# Tuning a minibinder against gluconokinase

The target is gluconokinase from Arthrobacter.

Target sequence: MAGLRPMAIMGVSGSGKTVLGQALGKRLGIPFIDADDLHPASNKALMAAGIPLTDADRIPWLNVVAATIAKGVSENQPSVVACSALKRTYRDLLRTQVSDLLLIYIDGAAEVIARRLEDREHEYMPASLLASQIATLEQPEADEAYIRVPAELTVEESADLILGTLHLSLAAPRAD

Starting binder: QSAEEEYEEGRELLAEYLAEYLAERGVTGEEREERVRELAAKFSFTKKVMRIIARIPGLMESIVRFALQ

The two are predicted to dock like this:
């Protein structure tokens, strides 16, 4: 618990953010939060009507997400949050309240999903939805703290990688 | 290839990236060798995790850069 950073899992829809976040929360003994549950009623109504949210629609939501994470940190209860914070500006907004936010980036989901379709996977993901997510995604930049998790890993492998990497970060806290 | 061999190959890869990281920051010679050993000792992966890292191109580099930020 001490030294554990709050984490936001980011990646395209269908990349397994919720399942991974639940697994991590369970292994670490910390809360899992689905950021979609924190949308105001007005955003939920737009989403139910199939109307895309604008940046202006997202700002109040992201402030609530950030405040929720920050409250947990102040109570010595960091969380794992599933949040499709695909744009850098959204991540920057979260960081205004959560300066030590660690990203968990599920990388390469588009390629894995496309390959699974070629291998006759049972569930089909619409190509247009995937393309829209890819077009929106701004990968973590070099100045952002993140752990890269290849999308081809299983949930268990991903959790093992993340926990092993977190153990290293706690053991080597100073950068040169 | 055995799990032990995969682990040792991963440790060698770790040392290479640590040395490169330090060289980029002006650390050379015997000081670099000592710092690589000190930093590498802090990177304690299980054999299972090391197999994941070794299997994925570029993953060890990303881990090293994260851990030393």
């Amino acid at each position: 618990m001490a030294g554990l950073r709050p984490m936001a899992i980011m990646g395209v829809s269908g990349s397994g953010k919720t399942v991974l976040g639940q697994a991590l929360g369970k292994r670490l003994g910390i809360p899992f939060i689905d950021a979609d549950d924190l949308h105001p009623a007005s955003n939920k109504a737009l989403m139910a009507a199939g109307i895309p949210l604008t940046d202006a629609d997202r700002i109040p939501w992201l402030n609530v997400v950030a405040a929720t994470i920050a409250k947990g940190v102040s109570e010595n209860q960091p969380s794992v949050v599933a949040c499709s914070a695909l744009k850098r500006t959204y991540r920057d907004l979260l960081r205004t309240q959560v300066s030590d936010l660690l990203l968990i980036y599920i990388d390469g989901a588009a390629e894995v999903i496309a390959r699974r379709l070629e291998d006759r996977e049972h569930e089909y993901m619409p190509a247009s939805l995937l393309a829209s997510q890819i077009a929106t995604l701004e990968q973590p930049e070099a100045d952002e703290a993140y752990i890269r998790v290849p999308a081809e890993l299983t949930v268990e492998e991903s959790a093992d990688l993340i926990l092993g990497t977190l153990h290293l970060s706690l053991a080597a806290p100073r950068a040169d | 290839q055995s799990a032990e061999e995969e682990y040792e190959e991963g440790r060698e890869l770790l040392a290479e990236y640590l040395a490169e990281y330090l060289a980029e920051r002006g650390v050379t010679g015997e000081e670099r060798e000592e710092r690589v050993r000190e930093l590498a000792a802090k990177f304690s992966f299980t054999k299972k995790v090391m197999r994941i890292i070794a299997r994925i191109p570029g993953l060890m580099e990303s881990i090293v850069r994260f851990a030393l930020q």

Every structure and binding effect described here is a computed prediction, not a measurement.

## R55Y

The binder's R55, in helix 3, forms a salt bridge with the target's E157. Does R55Y reduce predicted affinity?

Prediction: No, affinity seems to increase. Y55 makes no steady contact, while the binder's K48 takes over the salt bridge and its L39 and T46 settle against target L168 and D160. Any benefit of tyrosine appears to be indirect. R55Y is carried forward.

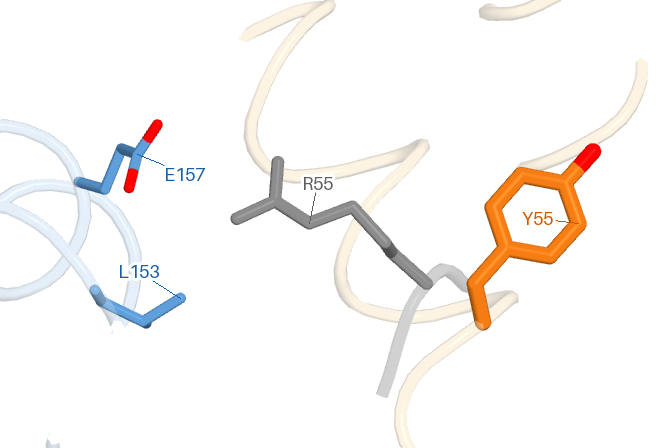
R55Y near target L153 and E157, with the old side chain in gray, the new one in orange and target residues in blue. Each close-up shows one of several predicted models, with close polar atoms joined by dashes; the discussion ignores those that don't recur across predictions.

## I52N+F66T

The binder's I52, in helix 3, rests on target L153 and E157. Its F66, in helix 4, nestles among target L102, Y146, I147, T165, L166 and S169. Does I52N+F66T leave predicted binding unchanged?

Prediction: No, binding goes down sharply, and the mutant cannot be placed reliably on the target. Both changes put polar groups against largely oily surfaces, so either could be responsible.

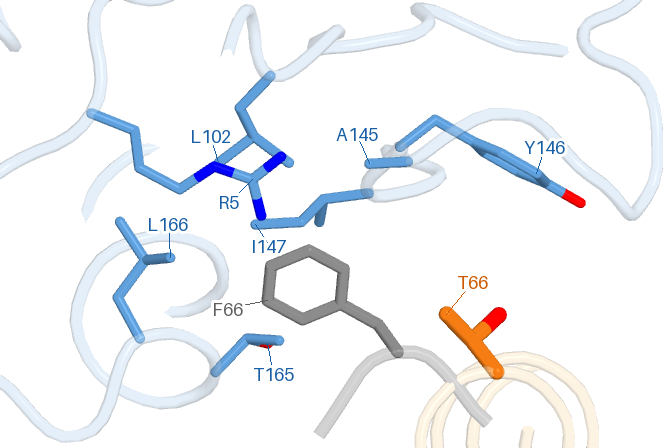
F66T among target residues including L102, Y146 and I147.

## T46H

The binder's loop residue T46 lies against target D160 and hydrogen-bonds to it. How does T46H alter modelled recognition of the target?

Prediction: Recognition worsens greatly. H46 only grazes D160, and the binder's L39 and V49 lose contacts too. The bulkier ring probably cannot reproduce the close fit of threonine's hydroxyl.

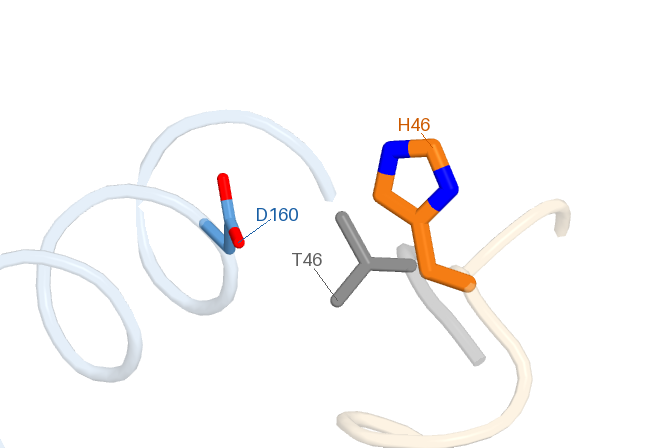
T46H beside target D160.

## L39Y+K42S

In the binder's helix 2, L39 touches target L168 and A172, and K42 touches target A171. Would swapping in L39Y+K42S be an upgrade for predicted binding?

Prediction: No, a large downgrade, with no dependable bound arrangement. Tyrosine may be too bulky or serine too short, but the two effects cannot be separated.

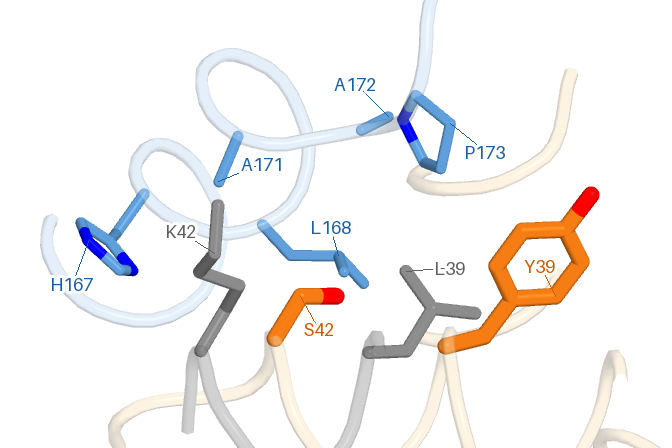
L39Y+K42S near target L168, A171 and A172.

## F66M

The binder's F66 spans the target patch around L102, Y146 and I147. True or false: with F66M, the binder is expected to bind less well than the best design so far.

Prediction: True, it binds far less well. M66 holds only target I147, and the binder's L39, F45 and T46 also lose contacts. Methionine is hydrophobic too, so its flexible, unbranched shape may be the problem.

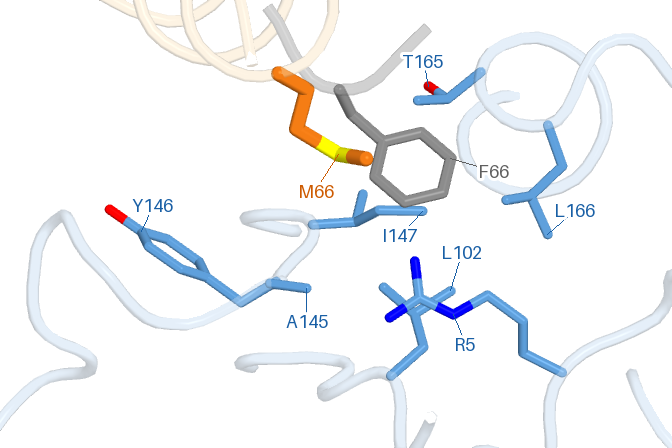
F66M with target L102, Y146, I147 and their neighbours.

## L39I+F66N

Binder L39 leans on target L168 and A172, while binder F66 covers the patch around target I147. Does L39I+F66N reduce predicted affinity?

Prediction: Yes, affinity seems to fall steeply. I39 has no lasting contact, and N66 merely brushes target Y146. The binder shifts, making new contacts through Y7, F43 and S44 while losing others. Polar asparagine probably suits the oily patch poorly, though L39I may contribute.

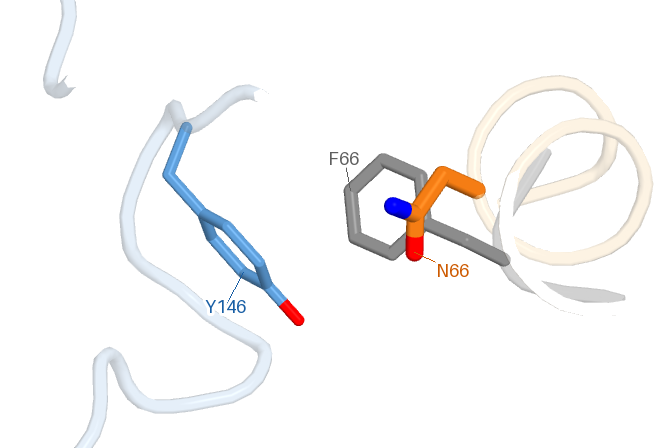
F66N near target Y146, with the old binder overlaid on the new pose.

## I53L+R65V

The binder's I53, in helix 3, sits on target L161, and its R65, in helix 4, hydrogen-bonds to target Y146. Does I53L+R65V leave computed binding unchanged?

Prediction: No, binding drops a long way. L53 still reaches L161, but V65 has no stable partner, and the binder's L39 and K42 let go of target L168, A171 and A172. The cause could be the missing hydrogen bond, leucine's different branching, or both.

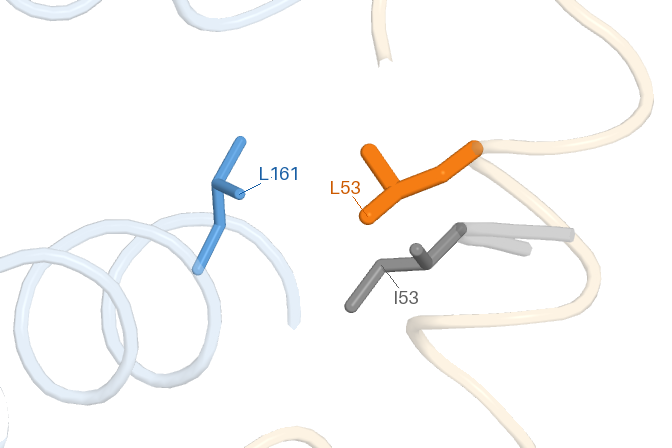
I53L beside target L161.

## F45M+L68Y

The binder's loop residue F45 lies across target L161, G164 and T165, while its L68, in helix 4, skims target A172. How does F45M+L68Y alter predicted recognition?

Prediction: Recognition becomes much worse. Y68 now rests on A172, while M45 keeps L161 and G164 but misses T165. Losing the flat ring against the target helix is a plausible cause, although a cost from L68Y cannot be excluded.

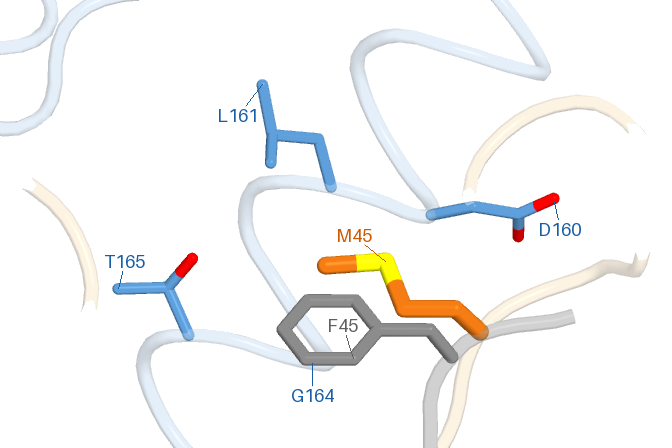
F45M with target D160, L161, G164 and T165.

## I56V+F66L

The binder's loop residue I56 touches target P150, and its F66 occupies the patch around target L102 and I147. Suppose someone swaps in I56V+F66L. Is that a predicted upgrade?

Prediction: Yes, an upgrade. V56 keeps P150, and L66 fits against target L102, A145 and I147. The binder's Y7 gains target S169 and L170, and its F43 gains target T165, while its L39 and K42 lose contacts. Compact, branched leucine may preserve the oily contact while letting the interface resettle, though I56V could share the credit. Both changes join R55Y in the best design so far.

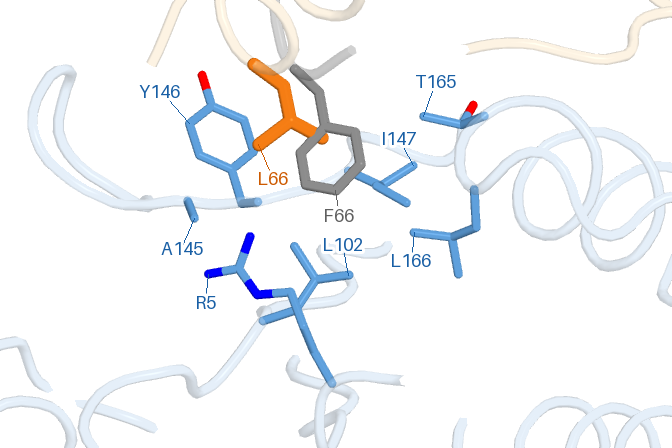
F66L among target residues including L102, A145 and I147.

## A23E+I63L

The binder's A23, in helix 1, has no steady target contact, and its I63, in helix 4, only grazes target L161 and T165. True or false: A23E+I63L weakens predicted binding.

Prediction: False; the mutant binds about as well. E23 stays unengaged, L63 meets target T165, and binder R65 reaches target A142. Binder Y7 loses target L170, and binder S44 loses hydrogen bonds to target S169. Gains and losses may cancel, and neither change is kept.

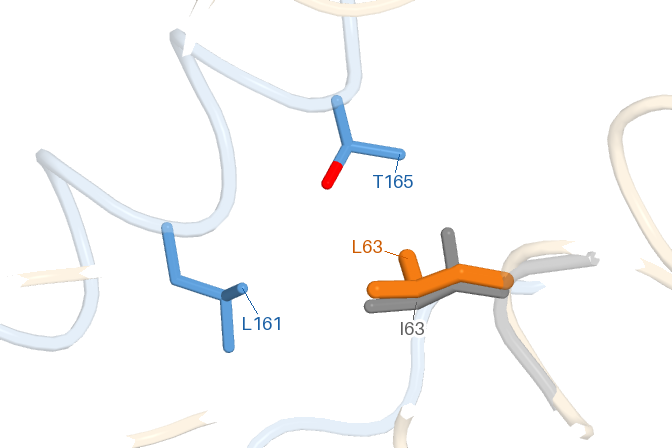
I63L near target L161 and T165.

## Y7F

The binder's Y7, in helix 1, lies against target S169 and L170. Does Y7F reduce predicted affinity?

Prediction: No, affinity seems steady. F7 retains S169 but not L170, and the tyrosine hydroxyl appears dispensable. With no clear gain, Y7 stays.

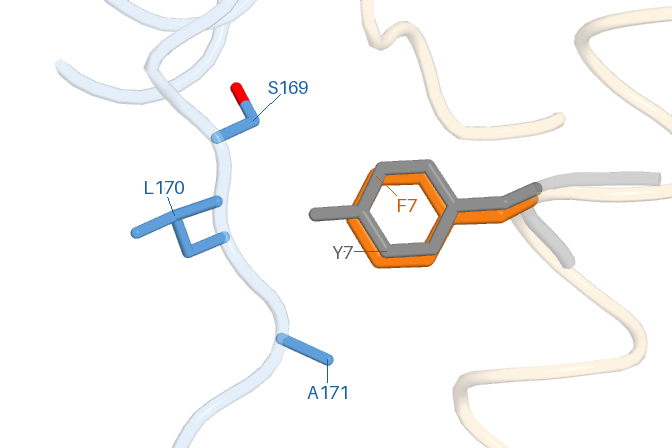
Y7F beside target S169, L170 and A171.

## F43Y+L59R

The binder's loop residue F43 touches target T165, and its backbone hydrogen-bonds to target H167. Binder L59, in helix 4, rests on target R148 and P150. Does F43Y+L59R leave modelled binding unchanged?

Prediction: No, binding falls heavily, and no convincing complex emerges. Arginine would bring a positive charge close to target R148 while removing an oily contact. That is a likely penalty, but the added hydroxyl of Y43 may matter too.

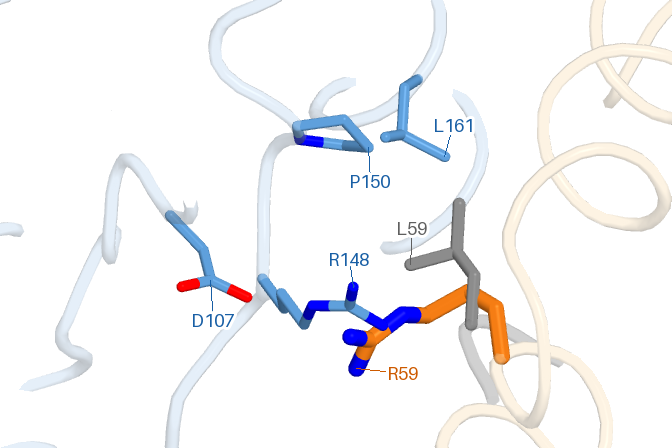
L59R overlaid on the earlier design's pose, near target D107, R148, P150 and L161.

## F45N

In the best design so far, binder F45 covers target G164 and T165. How does F45N alter predicted recognition?

Prediction: Recognition worsens severely, leaving the binder's position uncertain. Glycine's lack of a side chain leaves room for a broad ring to lie against a helix, and small, polar asparagine probably cannot fill that role. This fits the F45M+L68Y result as well.

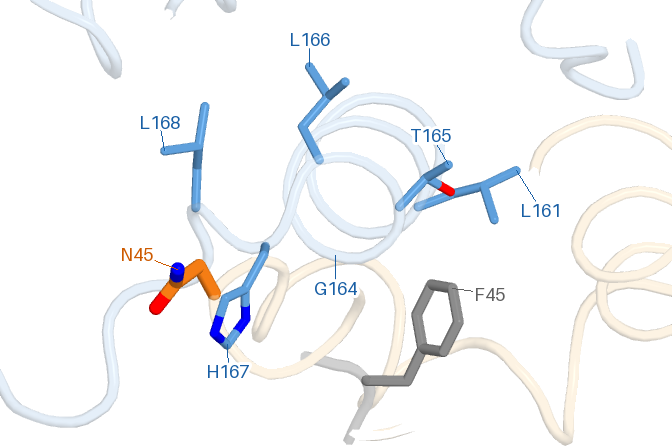
F45N overlaid on the earlier design's pose, near target L161, G164 and T165.

## G58D

The binder's loop residue G58 makes only glancing contact with target R148. Would swapping in G58D upgrade predicted binding?

Prediction: No, a downgrade. Despite their opposite charges, D58 hardly engages R148, and binder S44 loses its hydrogen bond to the backbone of target S169. The loop may depend on glycine's backbone freedom.

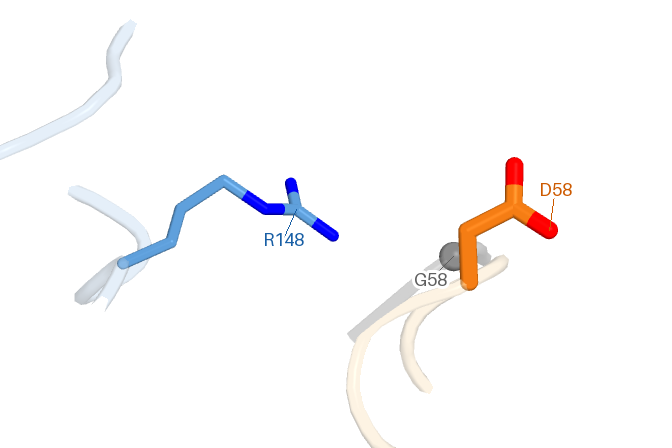
G58D beside target R148.

## Y7F+I63L

Binder Y7 contacts target S169 and L170, while binder I63 skims target L161 and T165. True or false: with Y7F+I63L, predicted binding falls below that of the best design so far.

Prediction: False; binding is about the same. F7 has no persistent contact here, and L63 rests on T165. Both positions seem to tolerate conservative changes, and neither change is adopted.

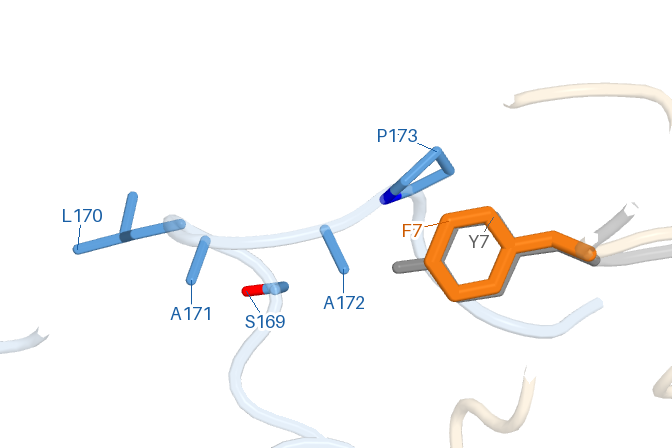
Y7F near the target stretch from S169 to P173.

## Y7L+I52P

Binder Y7 sits against target S169 and L170, and binder I52 against target L153 and E157. Does Y7L+I52P reduce computed affinity?

Prediction: Yes, affinity seems to decrease greatly. L7 keeps only L170, and P52 only L153. Binder L59 trades target R148 for L161, and binder S44 loses a hydrogen bond to target S169. Proline is the likelier culprit because it can distort helix 3, but this mutant does not isolate it.

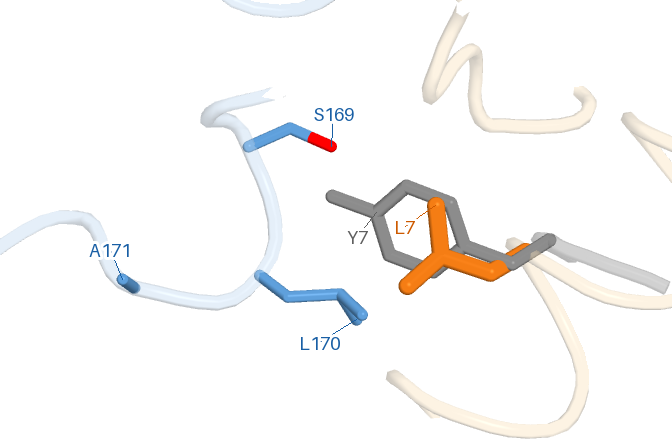
Y7L beside target S169, L170 and A171.

## Y55R

The binder's Y55, in helix 3, has no steady partner on the target. Does Y55R, which restores the starting residue, leave predicted binding unchanged?

Prediction: No, binding goes down sharply. R55 finds no steady partner either, and the binder shifts, losing contacts made by its Y7 and F43. Binder K48 gains a salt bridge with target E157, just as it does with R55Y, so that bridge cannot account for both outcomes. The contacts leave the preference for tyrosine unexplained.

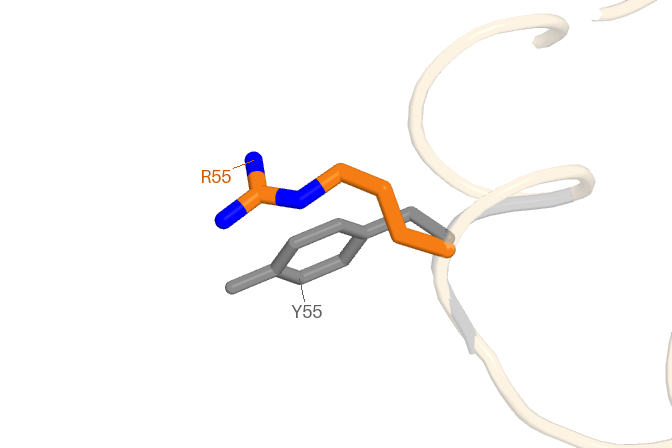
Y55R, with no target residue close enough to be drawn.

## What this target wants from a binder

The best design overall carries R55Y+I56V+F66L. It is predicted to bind far better than the starting design, and its interface is modelled with confidence.

Final binder: QSAEEEYEEGRELLAEYLAEYLAERGVTGEEREERVRELAAKFSFTKKVMRIIAYVPGLMESIVRLALQ

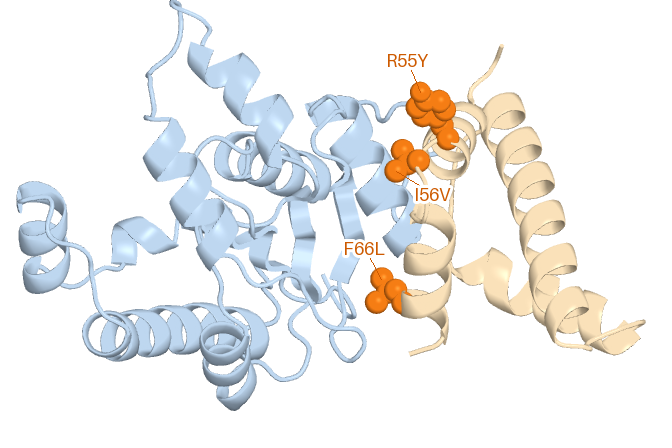
The final complex, with the target in pale blue, the binder in pale orange and side chains that differ from the start as orange spheres.

The predictions favor a hydrophobic face along the target helix that includes E157 to T165. Binder F45 covers target G164 and T165 and appears to need its ring. Binder V49, I52 and I53 supply branched, oily side chains for target L153, E157, D160 and L161, while binder V56 and L59 cover target P150. Against target L102, A145 and I147, the favored residue at binder position 66 is leucine, tested only alongside V56, with phenylalanine also workable.

Hydrogen bonds complete the modelled interface. Binder S44 bonds to target G164, H167 and S169, the backbones of binder F43 and P57 to target H167 and R148 respectively, and binder Q69 to the backbone of target A142. The predictions also favor keeping the binder's T46, Y55 and G58, even though none makes a firm contact in the final complex. Its positions 7 and 63 accept conservative changes.

On the binder, the predictions argue against methionine at 66, asparagine at 45, histidine at 46, arginine at 55 and aspartate at 58. With less certainty, because these come from paired changes, they also discourage polar side chains at 52, 59 and 66, and proline within helix 3.